# Shaping a minibinder against a Catenibacterium transposase

The target is a transposase from Catenibacterium, or possibly one domain of it. Its binding site centres on a helix where isoleucines lie among charged side chains, with loops nearby.

Target sequence: MLNTFIREDSSIQYPRNELKVRLDLNKFAFTINEACMQRTDKIEKIKYLERRLIKEKISLSRKEENSNNSKKNQAKIQKILNKIDNIYSDYINKCIWEIVKSCPRCVVVEELKTANNITISRKNVEFKKKLKVKCRVYGIMLRLQ

The binder has 63 residues and two helices.

Starting sequence: GSEELKKRLKRILVAELIFLLSLYDELEEAIDEEDDEGIEKVNDKIQDANQRVHDAELAVINA

Here is the predicted structure of the unmutated complex.
Amino acid sequence: MLNTFIREDSSIQYPRNELKVRLDLNKFAFTINEACMQRTDKIEKIKYLERRLIKEKISLSRKEENSNNSKKNQAKIQKILNKIDNIYSDYINKCIWEIVKSCPRCVVVEELKTANNITISRKNVEFKKKLKVKCRVYGIMLRLQ
Amino acid sequence: GSEELKKRLKRILVAELIFLLSLYDELEEAIDEEDDEGIEKVNDKIQDANQRVHDAELAVINA
């Protein structure tokens, strides 16, 4: 658990706080310094939803275009895509809270893996943008490597 | 004609989707075993399969 200390200039009792952060959304793995947290339950949920998505796409491909049944498949596909998006965004928000809750002096984010996955690429951008905003609000120096 | 081509392209798409689905079984096994190298290899296969599905989807649309 990160300390909620606010940094005070010239205090001997308040050592410098620098957090090194790694995030790998392919694995839902998040590391602050050397403490690694992984949400394997999120991996399993994403895998389940992506399997359901594939099955709905198979069913859609077998149906007549613009039929009522094809419209039902399209609606299910959109709902599944929204659920996947929300899982990533919720995880990102929680990771950002873990980074900023101790009000560190500096955060160094190591290069994020940019797999050939459009969703993960978009979510890496979302993570960086949201983190930049939070660091500005809390006066945290942010370095993106 | 065009109906026959579209039907054939849809069969190809279904085959690519079924293959992609099988890769998710492989991914589940790698995750359950905590095989980080295996997870990375399967994710690479899934990315390639996703591209093939995307290409097949476009082919059906453009037929």

At the outset, L17, L20, L21 and Y24 on the binder's first helix gather around target I54, while acidic binder residues pair with target R51 and K57. All structures and outcomes here come from computation, not from experiment. Each mutant is built from, and compared with, the best design so far, called the working design.

## 1. V14S/L17F/E28D

Binder V14 grazes target I58, S61 and R62, L17 rests against target I54, K57 and I58, and E28 forms a salt bridge with target R51. The mutant is predicted to impair binding severely and is dropped. No reliable pose emerges. Phenylalanine may crowd the leucine's space, but the three effects cannot be separated.

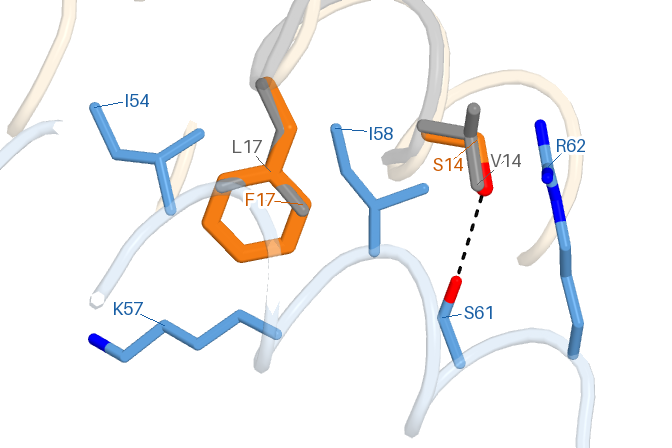
Binder L17F and V14S, with old side chains in gray, new ones in orange, and target I54, K57, I58, S61 and R62 in blue. These views use one predicted model apiece and draw its polar contacts as dashes; the description keeps to bonds found in a majority of the models.

## 2. D32V/E40L/N43H

Binder D32, on the first helix, and E40 and N43, on the second, have no lasting contact with the target. The modelled interface is essentially unchanged, and the starting design stays. The replacements find no steady partners either, which probably explains the indifference.

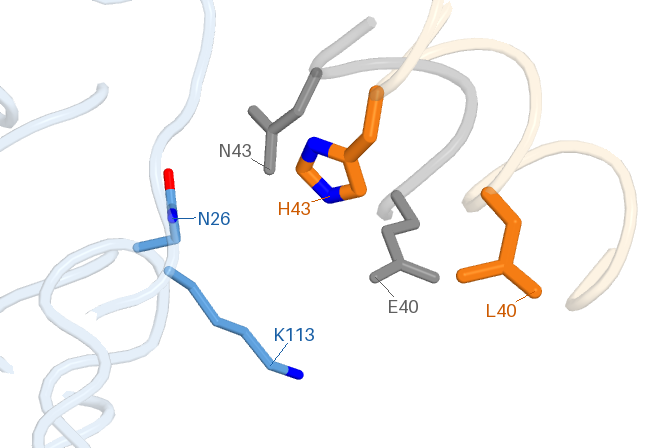
Binder N43H and E40L with target N26 and K113.

## 3. K6F/K10L/L17A

Binder K6 and K10 brush target E65, with K10 also near S61, while L17 lies against target I54, K57 and I58. These substitutions are predicted to destabilize the complex greatly and are discarded. The binder's placement becomes uncertain. Alanine may leave a gap beside the isoleucines, and losing both lysines could weaken the attraction to E65.

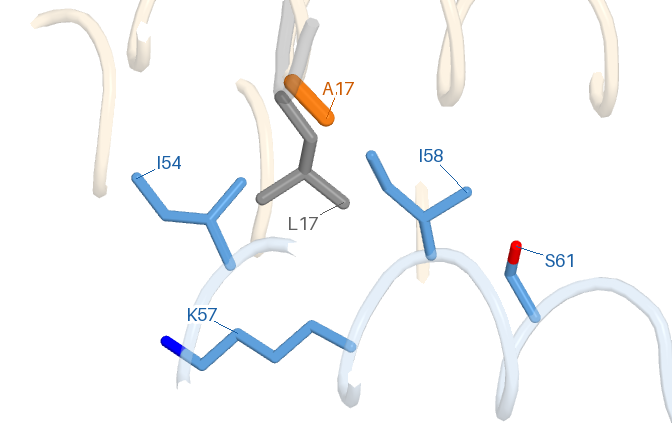
Binder L17A with target I54, K57, I58 and S61.

## 4. K6E/L20I

Binder K6 lightly touches target E65, and L20 leans on target I54. The modelled interface deteriorates, so neither substitution is kept.

I20 still meets I54, but E6 puts a negative charge beside E65. Despite new contacts with target S61 and A115, binder L21 loses target K55, and Y24 loses target K47 and its hydrogen bond to E50. Charge repulsion and altered packing could both contribute.

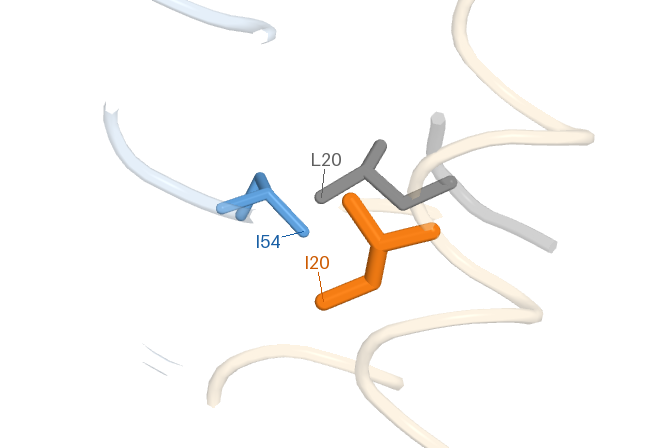
Binder L20I with target I54.

## 5. K6H/L20E/E28S

Binder K6 sits at the fringe by target E65, L20 covers target I54, and E28 pairs with target R51. This combination is predicted to impair binding sharply and is set aside. There is no dependable pose to inspect, but putting a charge against isoleucine and removing a salt bridge are both plausible costs.

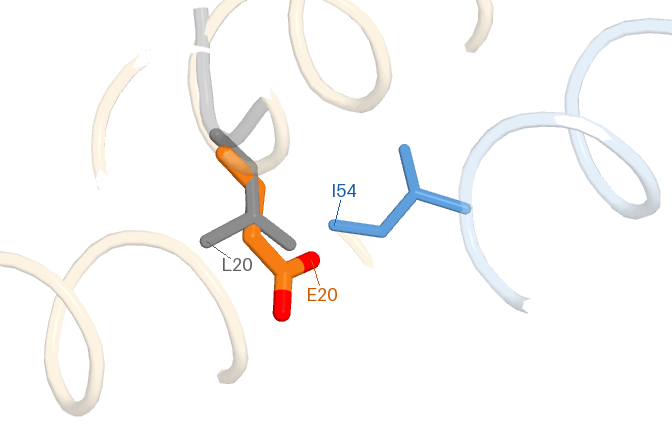
Binder L20E beside target I54, with the mutant laid onto the earlier design's pose.

## 6. K6R/D25W

Binder K6 just reaches target E65, and D25 forms a salt bridge with target R51. The pair is predicted to destabilize the complex and is not retained. R6 keeps the faint contact, whereas W25 has no steady partner. The lost salt bridge is the likelier cause, since arginine preserves the charge at position 6.

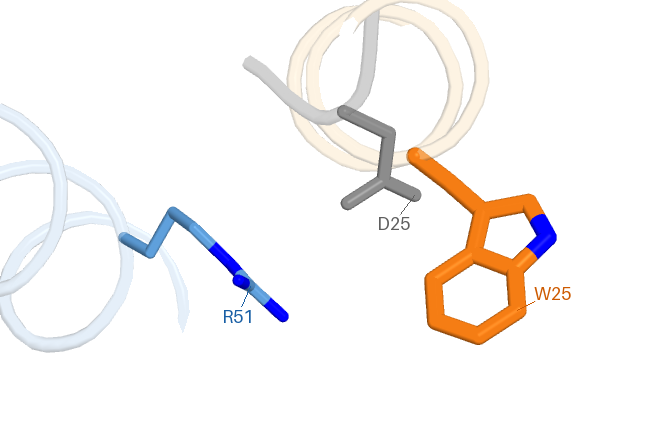
Binder D25W with target R51.

## 7. Y24W/Q47N

Binder Y24 lies against target K47, E50, R51 and I54, with a hydrogen bond to E50 and a backbone hydrogen bond to R51. Binder Q47 skims target N116. The mutant is predicted to improve binding and becomes the working design.

W24 settles against target I46 and E50, while N47 hydrogen-bonds to the backbone of target N116 and contacts I118. Binder D36 and E40 also reach target K27 and A115, respectively, although L21 loses target K55 and E28 nears the like-charged target E44. The broader ring, the second helix's closer hold on the loops, or both may account for the gain.

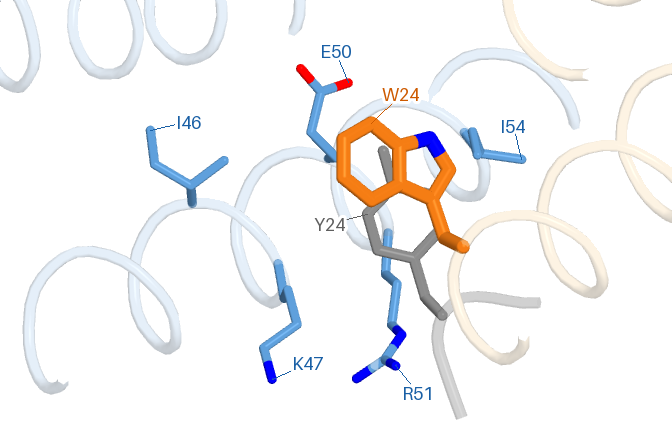
Binder Y24W with target I46, K47, E50, R51 and I54.

## 8. L17V/I39T/E57Q

Binder L17 nestles among target I54, K57 and I58, I39 grazes target N26, K27 and A115, and E57 pairs with target K57. The modelled interface deteriorates badly, and the working design stands. No trustworthy pose remains. Valine may be too short to replace leucine, and neutral glutamine cannot sustain the salt bridge.

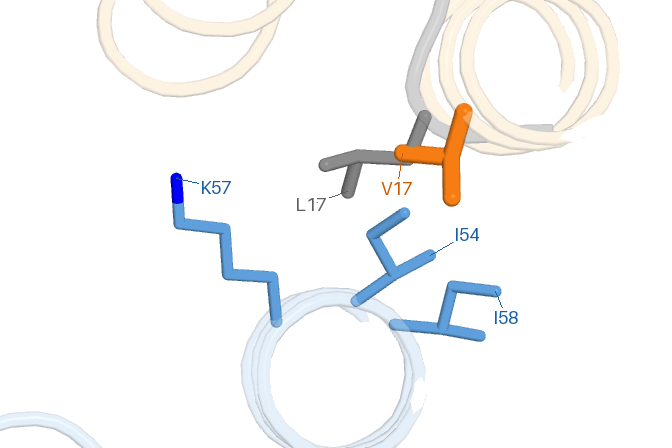
Binder L17V with target I54, K57 and I58.

## 9. W24N/N47Y/E57Q

Binder W24 contacts target I46 and E50, N47 engages target N116 and I118, and E57 bridges to target K57. The substitutions are predicted to destabilize the complex severely and are rejected. Without a settled pose, the cause is open: the mutant gives up a large aromatic surface and a charge pair while adding bulk beside the loop.

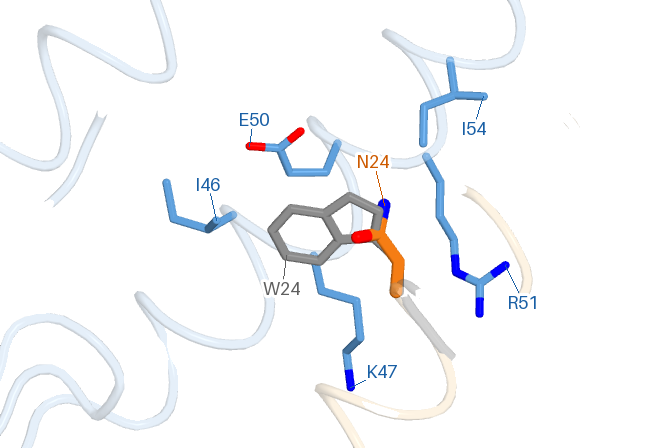
Binder W24N with target I46, K47, E50, R51 and I54.

## 10. L20R/N43F/N47M

Binder L20 rests on target I54, while N43 and N47 hydrogen-bond to the target backbone at A115 and N116, respectively. The mutant is predicted to impair binding greatly and goes no further. Its position on the target is unresolved. Arginine probably suits the nonpolar I54 poorly, and neither phenylalanine nor methionine can reproduce an amide's hydrogen bonding.

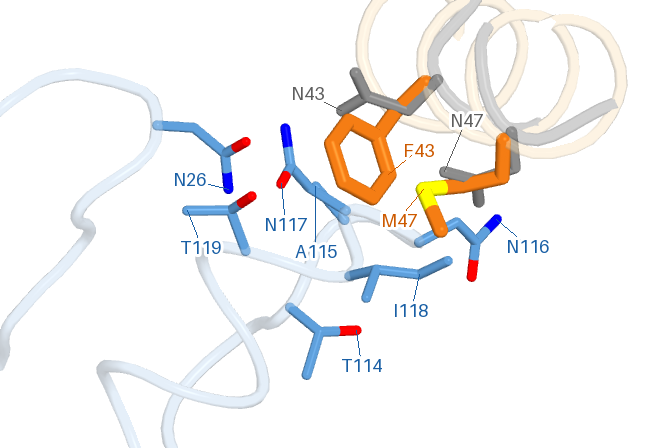
Binder N43F and N47M laid onto the earlier design's pose, with target N26 and T114 through T119.

## 11. E28D/N43Y/Q51K

Binder E28 now pairs with target K47 but lies near the acidic E44. Binder N43 bonds to the backbone of target A115 and touches N116 and N117, while Q51 has no regular partner. The combination is predicted to stabilize the complex, and all three substitutions carry forward.

D28 forms salt bridges with both target K47 and R51. Y43 hydrogen-bonds to the backbone of target N26 and leans on N116, while K51 stays free. Binder W24 also gains target K47 and R51. A firmer hold on the target helix may outweigh the loop interactions lost by binder D36, E40 and N47.

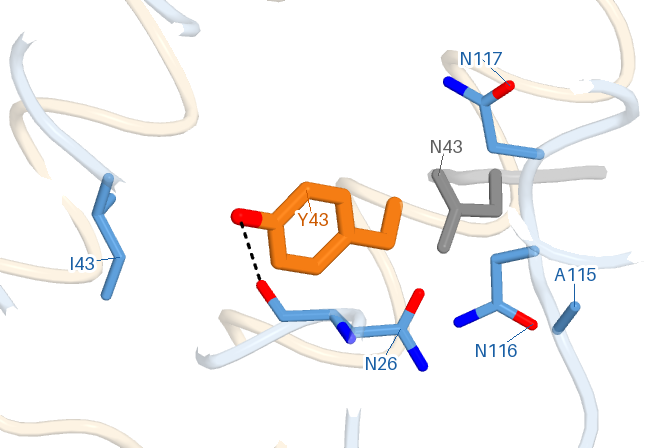
Binder N43Y with target N26, I43, A115, N116 and N117.

## 12. L17P/E40K

Binder L17 sits against target I54, K57 and I58, and E40 is close to the similarly charged target D24. The modelled interface deteriorates drastically, so the mutant is dropped. It yields no credible pose. Proline lacks the backbone NH that a helix uses for hydrogen bonding, so it may distort the first helix as well as remove leucine's packing. E40K could add to the cost.

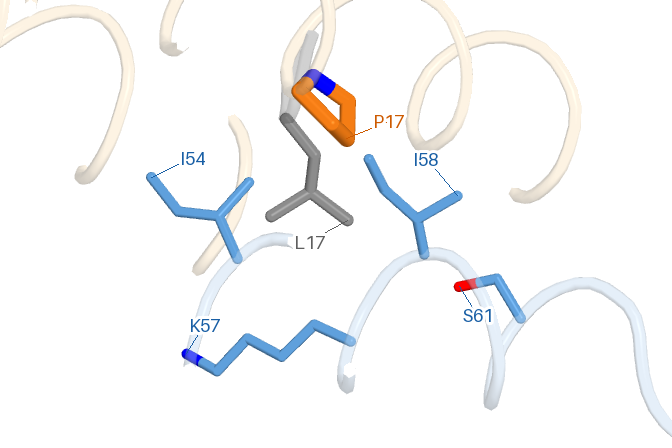
Binder L17P laid onto the earlier design's pose, with target I54, K57, I58 and S61.

## 13. D36P/H54R

Neither D36 nor H54, both on the binder's second helix, consistently touches the target at this stage. Predicted binding stays about level, and the working design is unchanged. P36 makes no steady contact, and R54 only brushes target I118. Proline is probably tolerated here because it sits near the start of a helix.

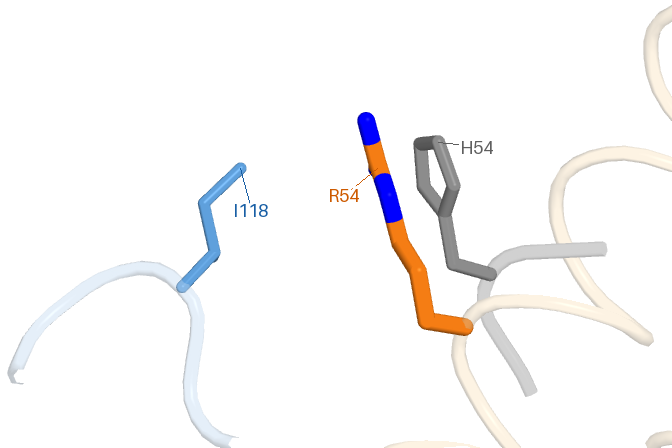
Binder H54R with target I118.

## 14. L17M/L27I

Binder L17 contacts target I54, K57 and I58, and L27 lies along target K47. These substitutions are predicted to impair binding by a wide margin and are discarded.

M17 keeps K57 and I58 but loses I54, and I27 hardly reaches K47. Binder D28 also packs less against K47, and Y43 loses its bond to target N26. New contacts with target K55 and N116 do not compensate. Both replacements are hydrophobic, which suggests that shape matters at one or both positions.

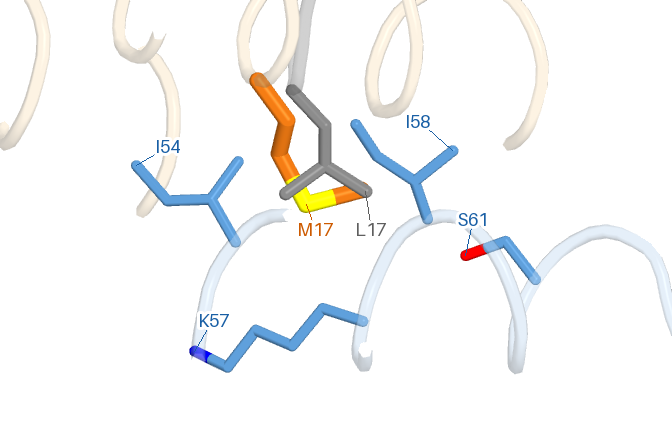
Binder L17M with target I54, K57, I58 and S61.

## 15. L23Y/I31E/N50Y

Binder L23 has no stable target contact, I31 grazes target I43 and K47, and N50 skims target N117. The modelled interface improves, making this the working design.

E31 forms a salt bridge with target K47, despite lying near E44. Y50 hydrogen-bonds to target E50 and rests against N116 and N117, while Y23 remains unengaged. Among other shifts, binder Y43 trades its bond to target N26 for packing against K27. The added charge pair and a tyrosine spanning helix and loop are plausible contributors, though neither is tested alone.

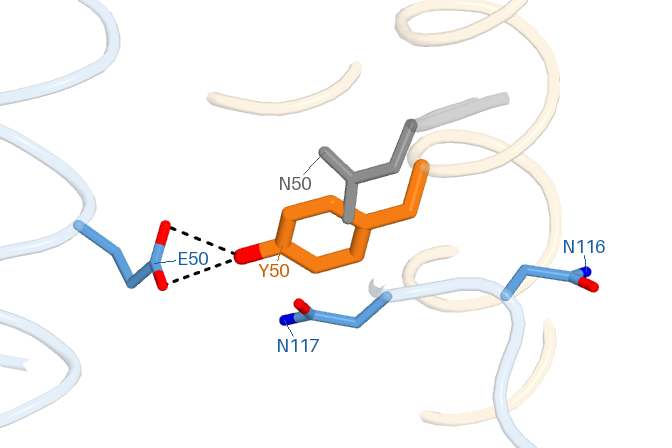
Binder N50Y with target E50, N116 and N117.

## 16. E31R/E40K

Binder E31 pairs with target K47 near E44, and E40 now pairs with target K27. The double charge reversal is predicted to destabilize the complex strongly and is not kept.

R31 gains a salt bridge with target E44 but faces the positive K47, and K40 has no lasting partner. Binder L27, Y43 and N47 lose interactions too. This side of the site appears to prefer acidic partners for its lysines.

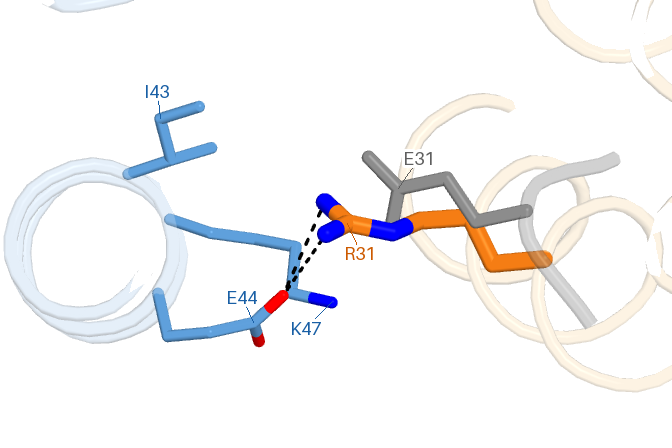
Binder E31R with target I43, E44 and K47.

## The final design

The best design overall is mutant 15, which carries L23Y/Y24W/E28D/I31E/N43Y/Q47N/N50Y/Q51K. Together these substitutions are predicted to improve binding greatly over the start, and the interface is modelled with confidence.

Final sequence: GSEELKKRLKRILVAELIFLLSYWDELDEAEDEEDDEGIEKVYDKINDAYKRVHDAELAVINA

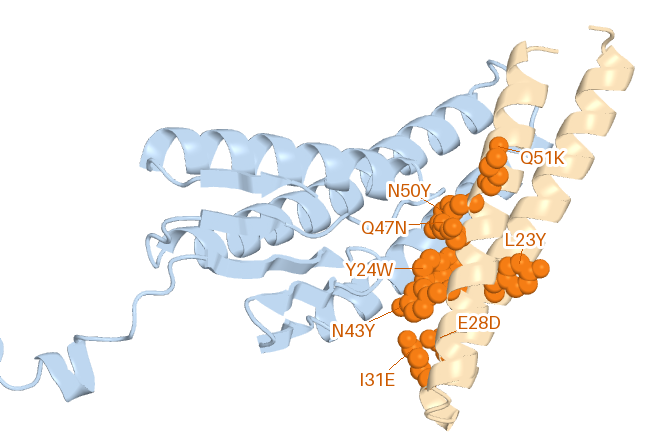
The final complex, with the target in pale blue, the binder in pale orange, and side chains that differ from the start as orange spheres.

## What this target wants from a binder

The predictions favor a hydrophobic centre on the binder's first helix, with leucines at 17, 20 and 21 around target I54, and W24 and L27 against target K47. Every mutant that replaces L17 or L20 is predicted to impair binding, although each also carries other substitutions.

Around that centre, they favor complementary charges. Binder D25, D28 and E31 meet the basic patch of target K47 and R51, binder E40 and E57 pair with target K27 and K57, and binder K6 and K10 pair with target E65. On the second helix, the preferred design reaches the target's loops with side chains that can both pack and hydrogen-bond: tyrosines at 43 and 50, and asparagine at 47. Binder K51 and H54 add packing against target N116 and I118.

The predictions argue against reshaping L17 or putting proline there, placing a charge at 20, shrinking the aromatic at 24, and removing or reversing the acidic charges that face the target's lysines and R51.